Interviewer: What is the target, and where does the binder sit?

Designer: The target is a MaoC-like domain-containing protein from Actinomycetota. The binder, a nanobody, is modelled against a patch of helices, loops and a strand, where phenylalanines and histidines lie among charged side chains.

Interviewer: Here are the sequences, each numbered sequentially rather than by an antibody scheme.

Target: MTTTSTPLTIGQQAPARTYGPLTRTDFVKYQGASGDFHPLHHDELFARDTGFPTVFSVGMLQAGLLVSFVTDWLGLANLRRFKVRFAEKVWPADTLTCAATVADIYEADDGRRIRIEMTCTRQTGEHALVGDAEFLLD

Starting nanobody: EVQLVESGGGLVQAGGSLRLSCAASGSTFNTLVTGWYRQAPGKQRVVVASIQSDGSIYYSNSVKGRFTISRDNAKNTVYLQMNSLKPEDTAVYYCWLLDFASREYWGQGTQVTVSS

Predicted starting complex, target first:
Amino acid sequence: MTTTSTPLTIGQQAPARTYGPLTRTDFVKYQGASGDFHPLHHDELFARDTGFPTVFSVGMLQAGLLVSFVTDWLGLANLRRFKVRFAEKVWPADTLTCAATVADIYEADDGRRIRIEMTCTRQTGEHALVGDAEFLLD
Amino acid sequence: EVQLVESGGGLVQAGGSLRLSCAASGSTFNTLVTGWYRQAPGKQRVVVASIQSDGSIYYSNSVKGRFTISRDNAKNTVYLQMNSLKPEDTAVYYCWLLDFASREYWGQGTQVTVSS
């Protein structure tokens, strides 16, 4: 659902939203909610013994942040496709900036659709997620 | 859905060499890390070597300097070159892959036996 009466245009950007800083507790909360209990996301000794400097976020945690961001913008009921590629790990104390840009507006079988390109980016400038989504317009 | 197919295990005398291969198939797009674990009789399965999607390489202290992990991205295959083998390297070696969504995949394991 859009919050404006202004028509969406190609190149238009959602207001960016920043999440975090994320904590180890945030990772554990997500593991409990999702049922993903892999020790790399909470067990410091396991992580170090496997060659990682510390624990890191469950990838679907930041995917959930990104889907919430774009559905807050364009409406959950309008979502038709959501696709992300996982790129960089998300670490304790990271902040994540979600951004999205209208890439295409077109006619489809179920009405007019909008395709957006979106990212979830660490404070370092590295992308944790890169993806696109499609929403039904109107 | 990743499938891992291992090869290269066997019997070798101490001081010898073996090369393990692990061919991955399926949806490997989101791979975070791949590598090798081993499990000696009566012991827990432990990491031997790993290579992350960004190219970072890890070796356990027990194999550092003797084993080399490498990757052929065109063949979607990870290798473990094991040199200067010792009887204590005797174990079942498992290929391992973890993706960014925390899905974990294992090969069936290949036996490596090092005789004195």

What kind of evidence do we have?

Designer: Every structure and binding outcome is a computer prediction based on a modelled interface, with nothing measured.

Interviewer: How does the first trial go, with Gln52Val and Tyr58Leu in the binder's CDR2?

Designer: It underperforms the starting design badly in silico. Gln52 rests against target Phe52 and hydrogen-bonds to target Lys89, while Tyr58 lies on target Thr50 and Gly51. Valine cannot make that hydrogen bond and leucine has no flat ring, but the variant has no reliable pose to show which loss matters.

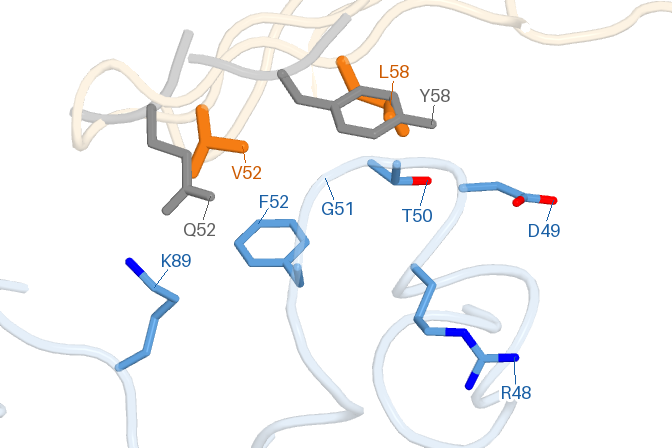
Tyr58Leu and Gln52Val near target Thr50, Gly51, Phe52 and Lys89, with old side chains gray, new ones orange and target residues blue. Here and below, any dashes link polar atoms that lie close in one sampled model; the discussion ignores those that don't recur across predictions.

Interviewer: What about Leu32Tyr, in CDR1?

Designer: That is expected to be a much weaker binder. Leu32 nestles against target Phe56 and Lys89. The larger, more polar tyrosine may not fit there, though its placement is uncertain.

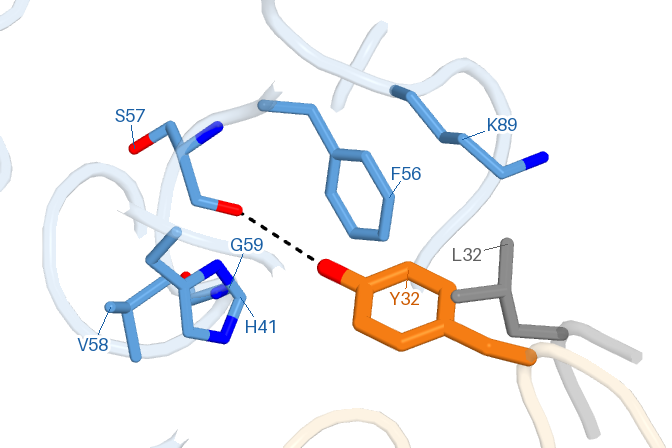
Leu32Tyr with target Phe56, Val58 and Lys89.

Interviewer: And Ser102His, in CDR3?

Designer: In silico, it underperforms by a wide margin. The serine hydrogen-bonds to target Asp36 and His41. No trustworthy pose emerges for histidine, but its ring plausibly crowds a spot that suits a short polar group.

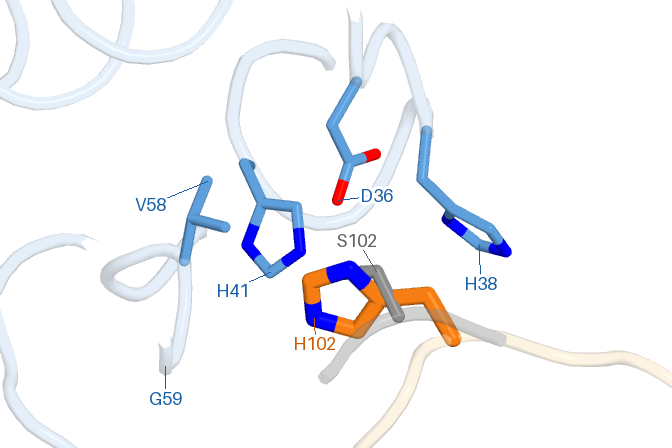
Ser102His among target Asp36, His38 and His41.

Interviewer: What happens with Ala101Gly and Glu104Thr, in the same loop?

Designer: Much weaker binding is expected. Ala101 only grazes target Asp36, whereas Glu104 leans on target His38 and hydrogen-bonds to it. The new contacts are unresolved. Glycine could loosen the loop, or losing the carboxylate could cost the hydrogen bond.

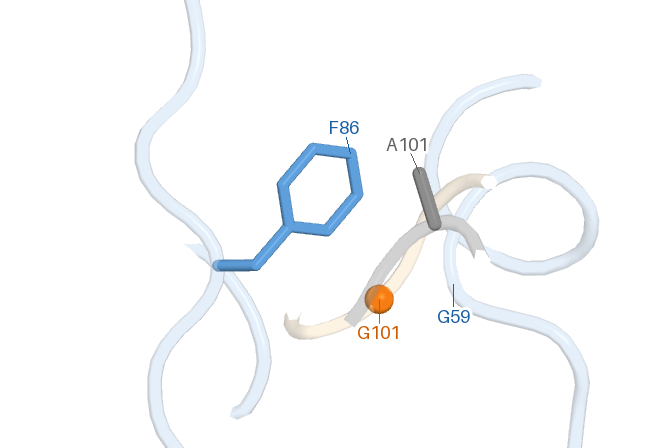
Ala101Gly beside target Gly59 and Phe86.

Interviewer: How does Leu98Ser fare, also in CDR3?

Designer: It underperforms heavily in silico. Leu98 lies against target His38, and a small polar serine probably cannot cover that ring as well. The variant cannot be placed with confidence.

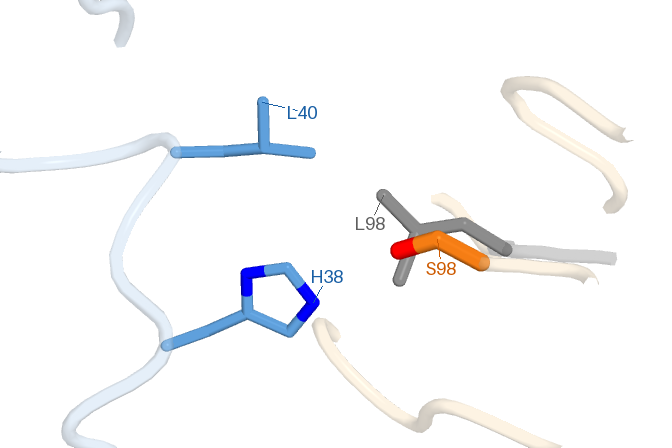
Leu98Ser with target His38 and Leu40.

Interviewer: What about Gln52Thr with Glu104Asp?

Designer: The pair is expected to make a weaker binder. Both side chains get shorter, which might strain the hydrogen bonds to target Lys89 and His38, respectively. The pose is too uncertain to tell.

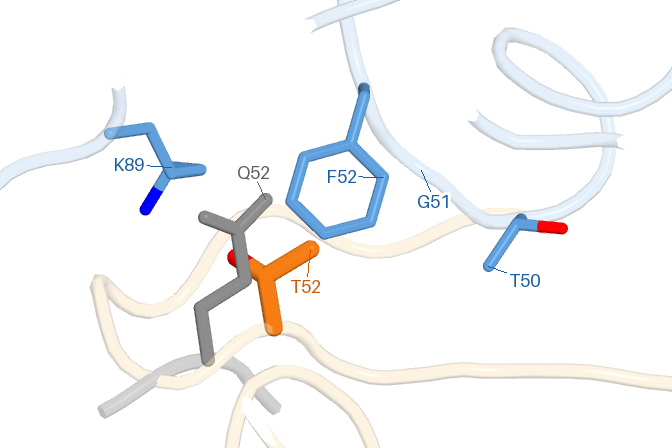
Gln52Thr near target Phe52 and Lys89.

Interviewer: And Phe29Glu in CDR1, together with Ser102Arg?

Designer: This variant greatly underperforms in silico and has no dependable pose. It gives up the ring lying on target Arg85 and replaces the serine bonded to target Asp36 and His41 with a long, positive side chain. Either could be responsible, though histidine's result also suggests limited room at binder position 102.

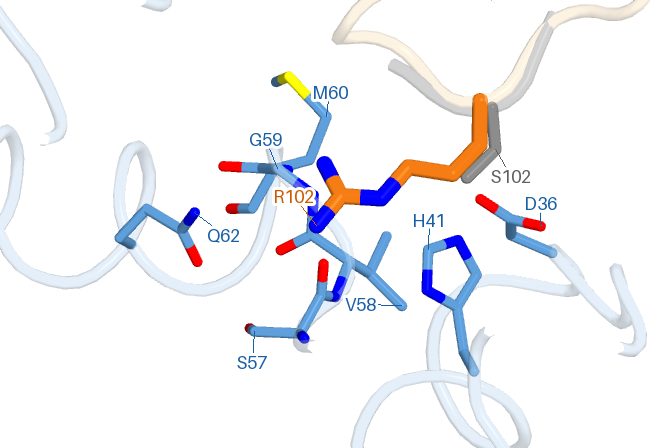
Ser102Arg laid onto the earlier design's pose, near target Asp36, His41 and Met60.

Interviewer: What does Leu32Met do?

Designer: It is expected to give a far weaker binder. Methionine is hydrophobic too, yet its contacts cannot be established. Taken with tyrosine, this suggests that target Phe56 and Lys89 suit leucine's compact, branched shape in particular.

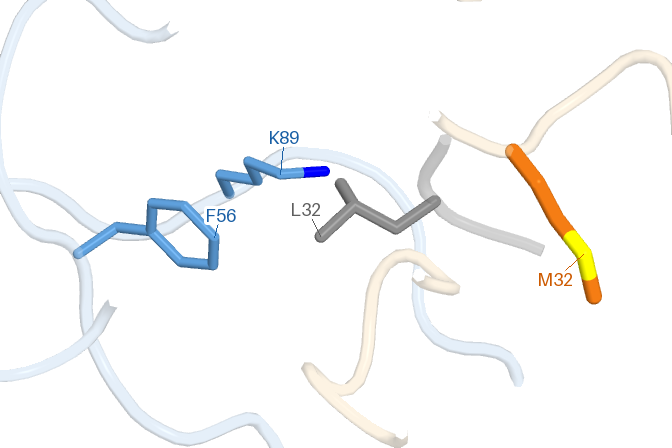
Leu32Met beside target Phe56 and Lys89.

Interviewer: How about Val33Tyr in CDR1 with Phe100Trp in CDR3?

Designer: Together they underperform in silico. Val33 touches target Phe52. Phe100 lies along target Phe86, Ala87, Glu88 and Lys89, and its backbone hydrogen-bonds to that of target Gly59. Both substitutions add bulk, and without a reliable pose, any crowding cannot be assigned to either.

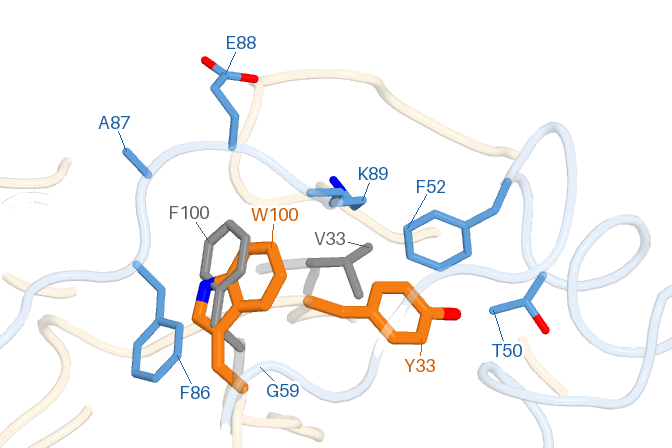
Phe100Trp and Val33Tyr with target Phe52, Gly59, Phe86 and Lys89.

Interviewer: And Val33Ile with Tyr58Asp?

Designer: Predicted binding is about level, so the starting nanobody remains the best design so far. Ile33 still meets target Phe52. Asp58 keeps target Gly51 but loses Thr50, and binder Phe100 loses target Ala87. The contacts don't explain why those losses are tolerated.

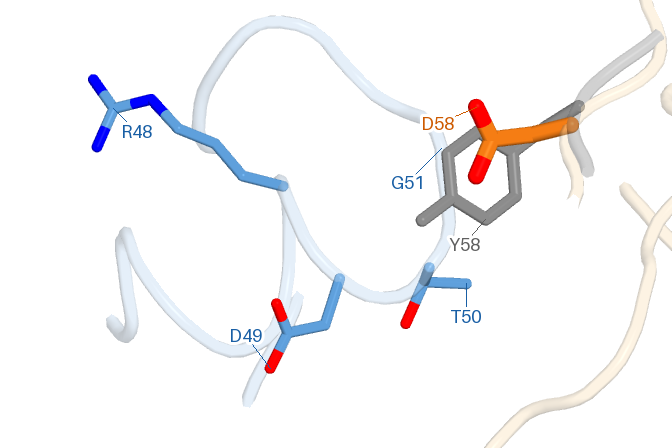
Tyr58Asp alongside target Asp49, Thr50 and Gly51.

Interviewer: What comes of Thr31Ile in CDR1 with Gln52Thr?

Designer: A weaker binder is expected. Neither side chain at binder position 31 makes steady contact. Thr52 still touches target Phe52 but lacks the hydrogen bond to Lys89, and binder Phe100 again loses target Ala87. Threonine's shorter reach is a likely cause, though it isn't tested alone.

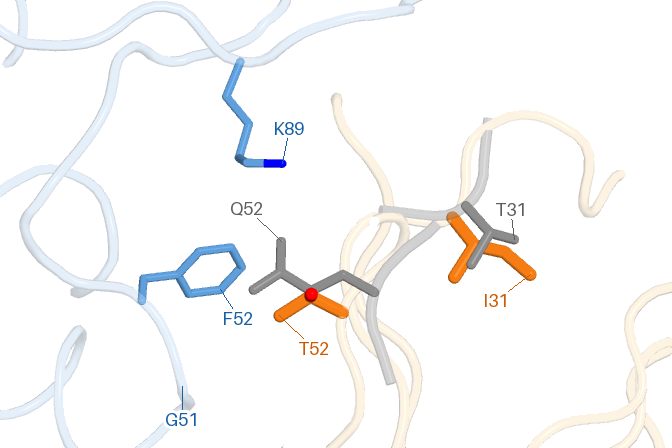
Gln52Thr and Thr31Ile with target Gly51, Phe52 and Lys89.

Interviewer: What about Leu98Pro with Glu104Asp?

Designer: That combination underperforms severely in silico. Both original residues contact target His38, and the variant has no convincing pose. Proline removes leucine's reach and restricts the backbone, so it may distort CDR3, but the aspartate's share is unknown.

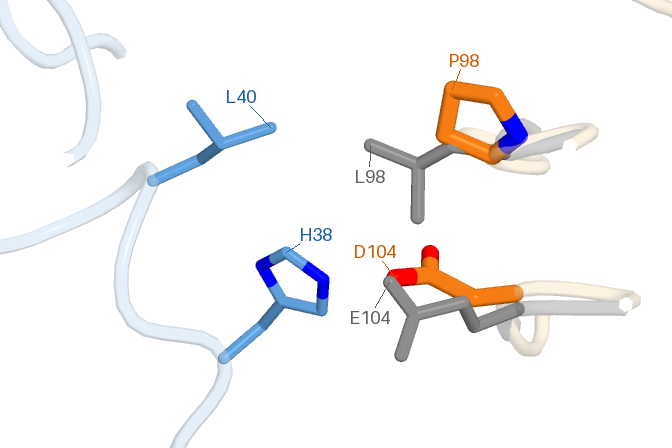
Glu104Asp and Leu98Pro laid onto the earlier design's pose, beside target His38 and Leu40.

Interviewer: How do Tyr58Phe and Phe100Trp fare?

Designer: They are expected to make a much stronger binder, which becomes the best design so far. Phe58, lacking the hydroxyl, keeps target Thr50 and Gly51 and adds Asp49. Trp100 keeps the contacts from target Phe86 through Lys89 and the backbone bond to Gly59, perhaps covering that surface better with its broader ring. Neither earns the credit alone, but the result casts suspicion on Val33Tyr in the earlier tryptophan pairing.

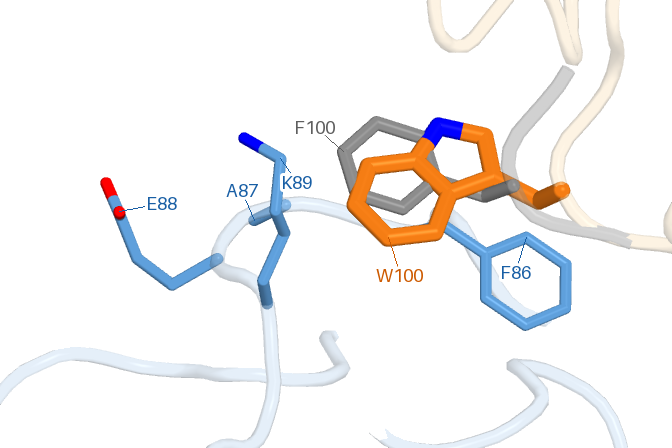
Phe100Trp against target Phe86, Ala87, Glu88 and Lys89.

Interviewer: With those carried forward, what do Leu32Gly and CDR2's Ser50Gly do?

Designer: They sharply underperform the best design so far in silico, leaving the pose uncertain. Ser50 only brushes target Thr50, so stripping the leucine from target Phe56 and Lys89 seems the likelier cause. The glycines may also make the binder too flexible.

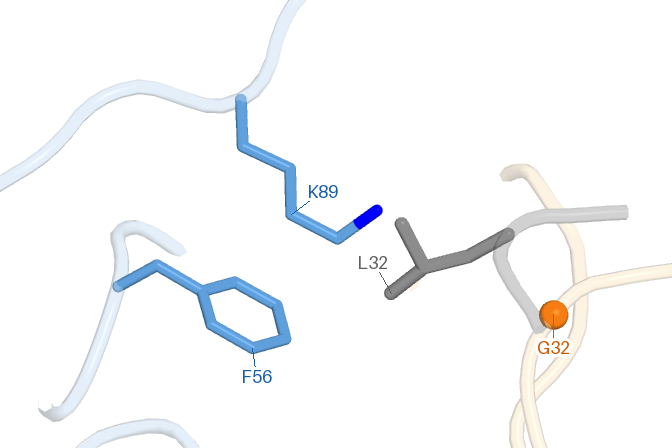
Leu32Gly near target Phe56 and Lys89.

Interviewer: And Gln52Thr with Glu104Asp on this background?

Designer: Here the pair is expected to give a much weaker binder. Thr52 loses the bond to target Lys89 and scarcely reaches target Phe52. Asp104 no longer rests against target His38 but still hydrogen-bonds to it, which suggests that threonine is the costlier change.

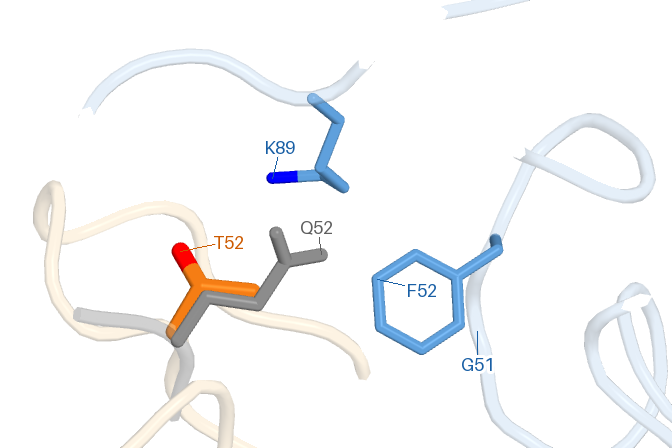
Gln52Thr beside target Gly51, Phe52 and Lys89.

Interviewer: What about Ser102Asp?

Designer: It outperforms the best design so far in silico and is kept. Like serine, aspartate touches target His38 and hydrogen-bonds to His41, and it now also presses against His41 and Asp36. A short carboxylate may suit those histidines.

There are apparent costs, though. The hydrogen bond to target Asp36 gives way to a close approach of like charges, and binder Leu32, Leu98 and Trp100 lose contact with target Lys89, Leu40 and Glu88, respectively. The contacts explain the gain only partly.

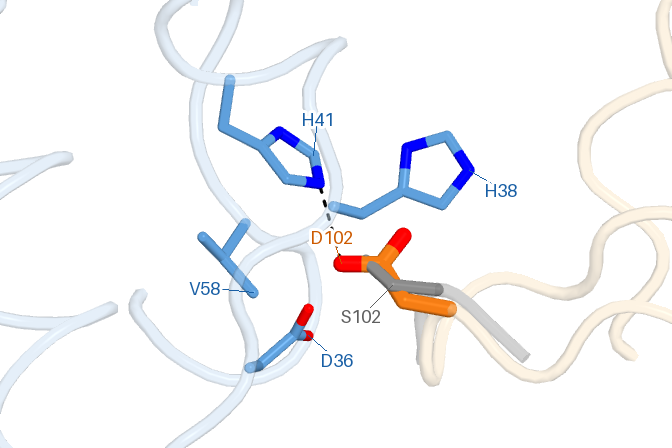
Ser102Asp among target Asp36, His38 and His41.

Interviewer: What does Asp54Glu do, in CDR2?

Designer: It makes essentially no difference in silico and isn't kept. Asp54 hardly reaches target Lys89, while the longer glutamate forms a salt bridge with it. The cost of shedding water and fixing a flexible side chain may cancel the attraction.

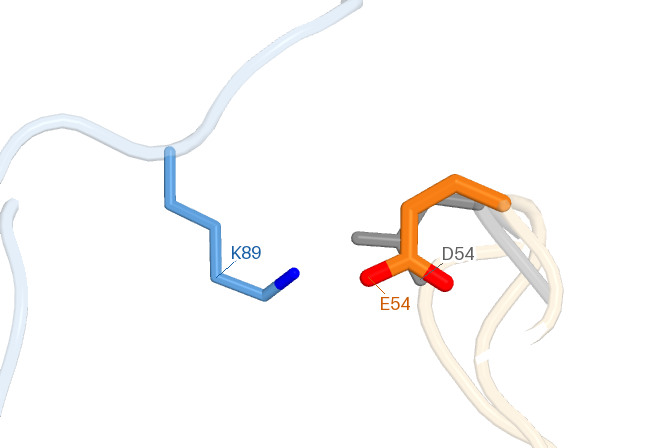
Asp54Glu with target Lys89.

Interviewer: And Ala101Leu with Glu104Asp?

Designer: This is expected to be a stronger binder, and both substitutions are kept. Where alanine just skims target Asp36, Leu101 settles against target Met60 and Phe86. Asp104 keeps the hydrogen bond to target His38 but loses the packing. The added hydrophobic contact probably drives the gain, though leucine isn't tested alone.

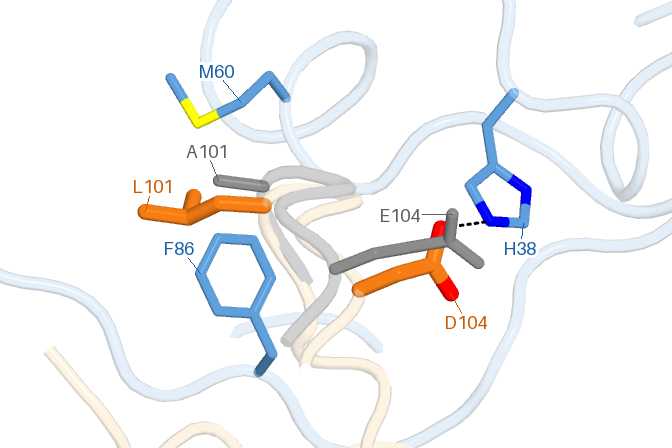
Ala101Leu and Glu104Asp with target His38, Met60 and Phe86.

Interviewer: Which design is best overall?

Designer: The one carrying Tyr58Phe, Phe100Trp, Ala101Leu, Ser102Asp and Glu104Asp. It is expected to be a far stronger binder than the start, and its interface is confidently predicted.

Its sequence is: EVQLVESGGGLVQAGGSLRLSCAASGSTFNTLVTGWYRQAPGKQRVVVASIQSDGSIFYSNSVKGRFTISRDNAKNTVYLQMNSLKPEDTAVYYCWLLDWLDRDYWGQGTQVTVSS

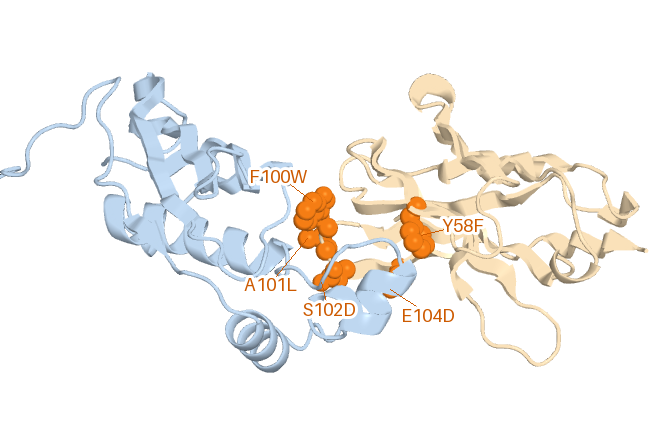
The final complex, with the target pale blue, the binder pale orange and side chains that differ from the start as orange spheres.

Interviewer: So what does this target want from a binder?

Designer: The predictions favor a CDR3 with large hydrophobic side chains followed by short acids. Trp100 covers target Phe86 and Lys89, Leu101 meets target Met60 and Phe86, and Leu98 lies on target His38. Asp102 and Asp104 hydrogen-bond to target His41 and His38, respectively, although glutamate at 104 makes that bond too.

Elsewhere, they favor Phe58 along target Asp49 to Gly51, Leu32 against target Phe56 and Lys89, and Gln52, which touches target Phe52 and is long enough to bond to Lys89. Valine, or apparently isoleucine, suits binder position 33. Binder Trp96 and Ser50 complete the interface at target Thr50, through packing and a hydrogen bond to its backbone.

The predictions argue against replacing binder Leu32 or Leu98, shortening Gln52, or putting bulk at position 102 and possibly 33, with the evidence at 52 and 33 coming only from paired substitutions.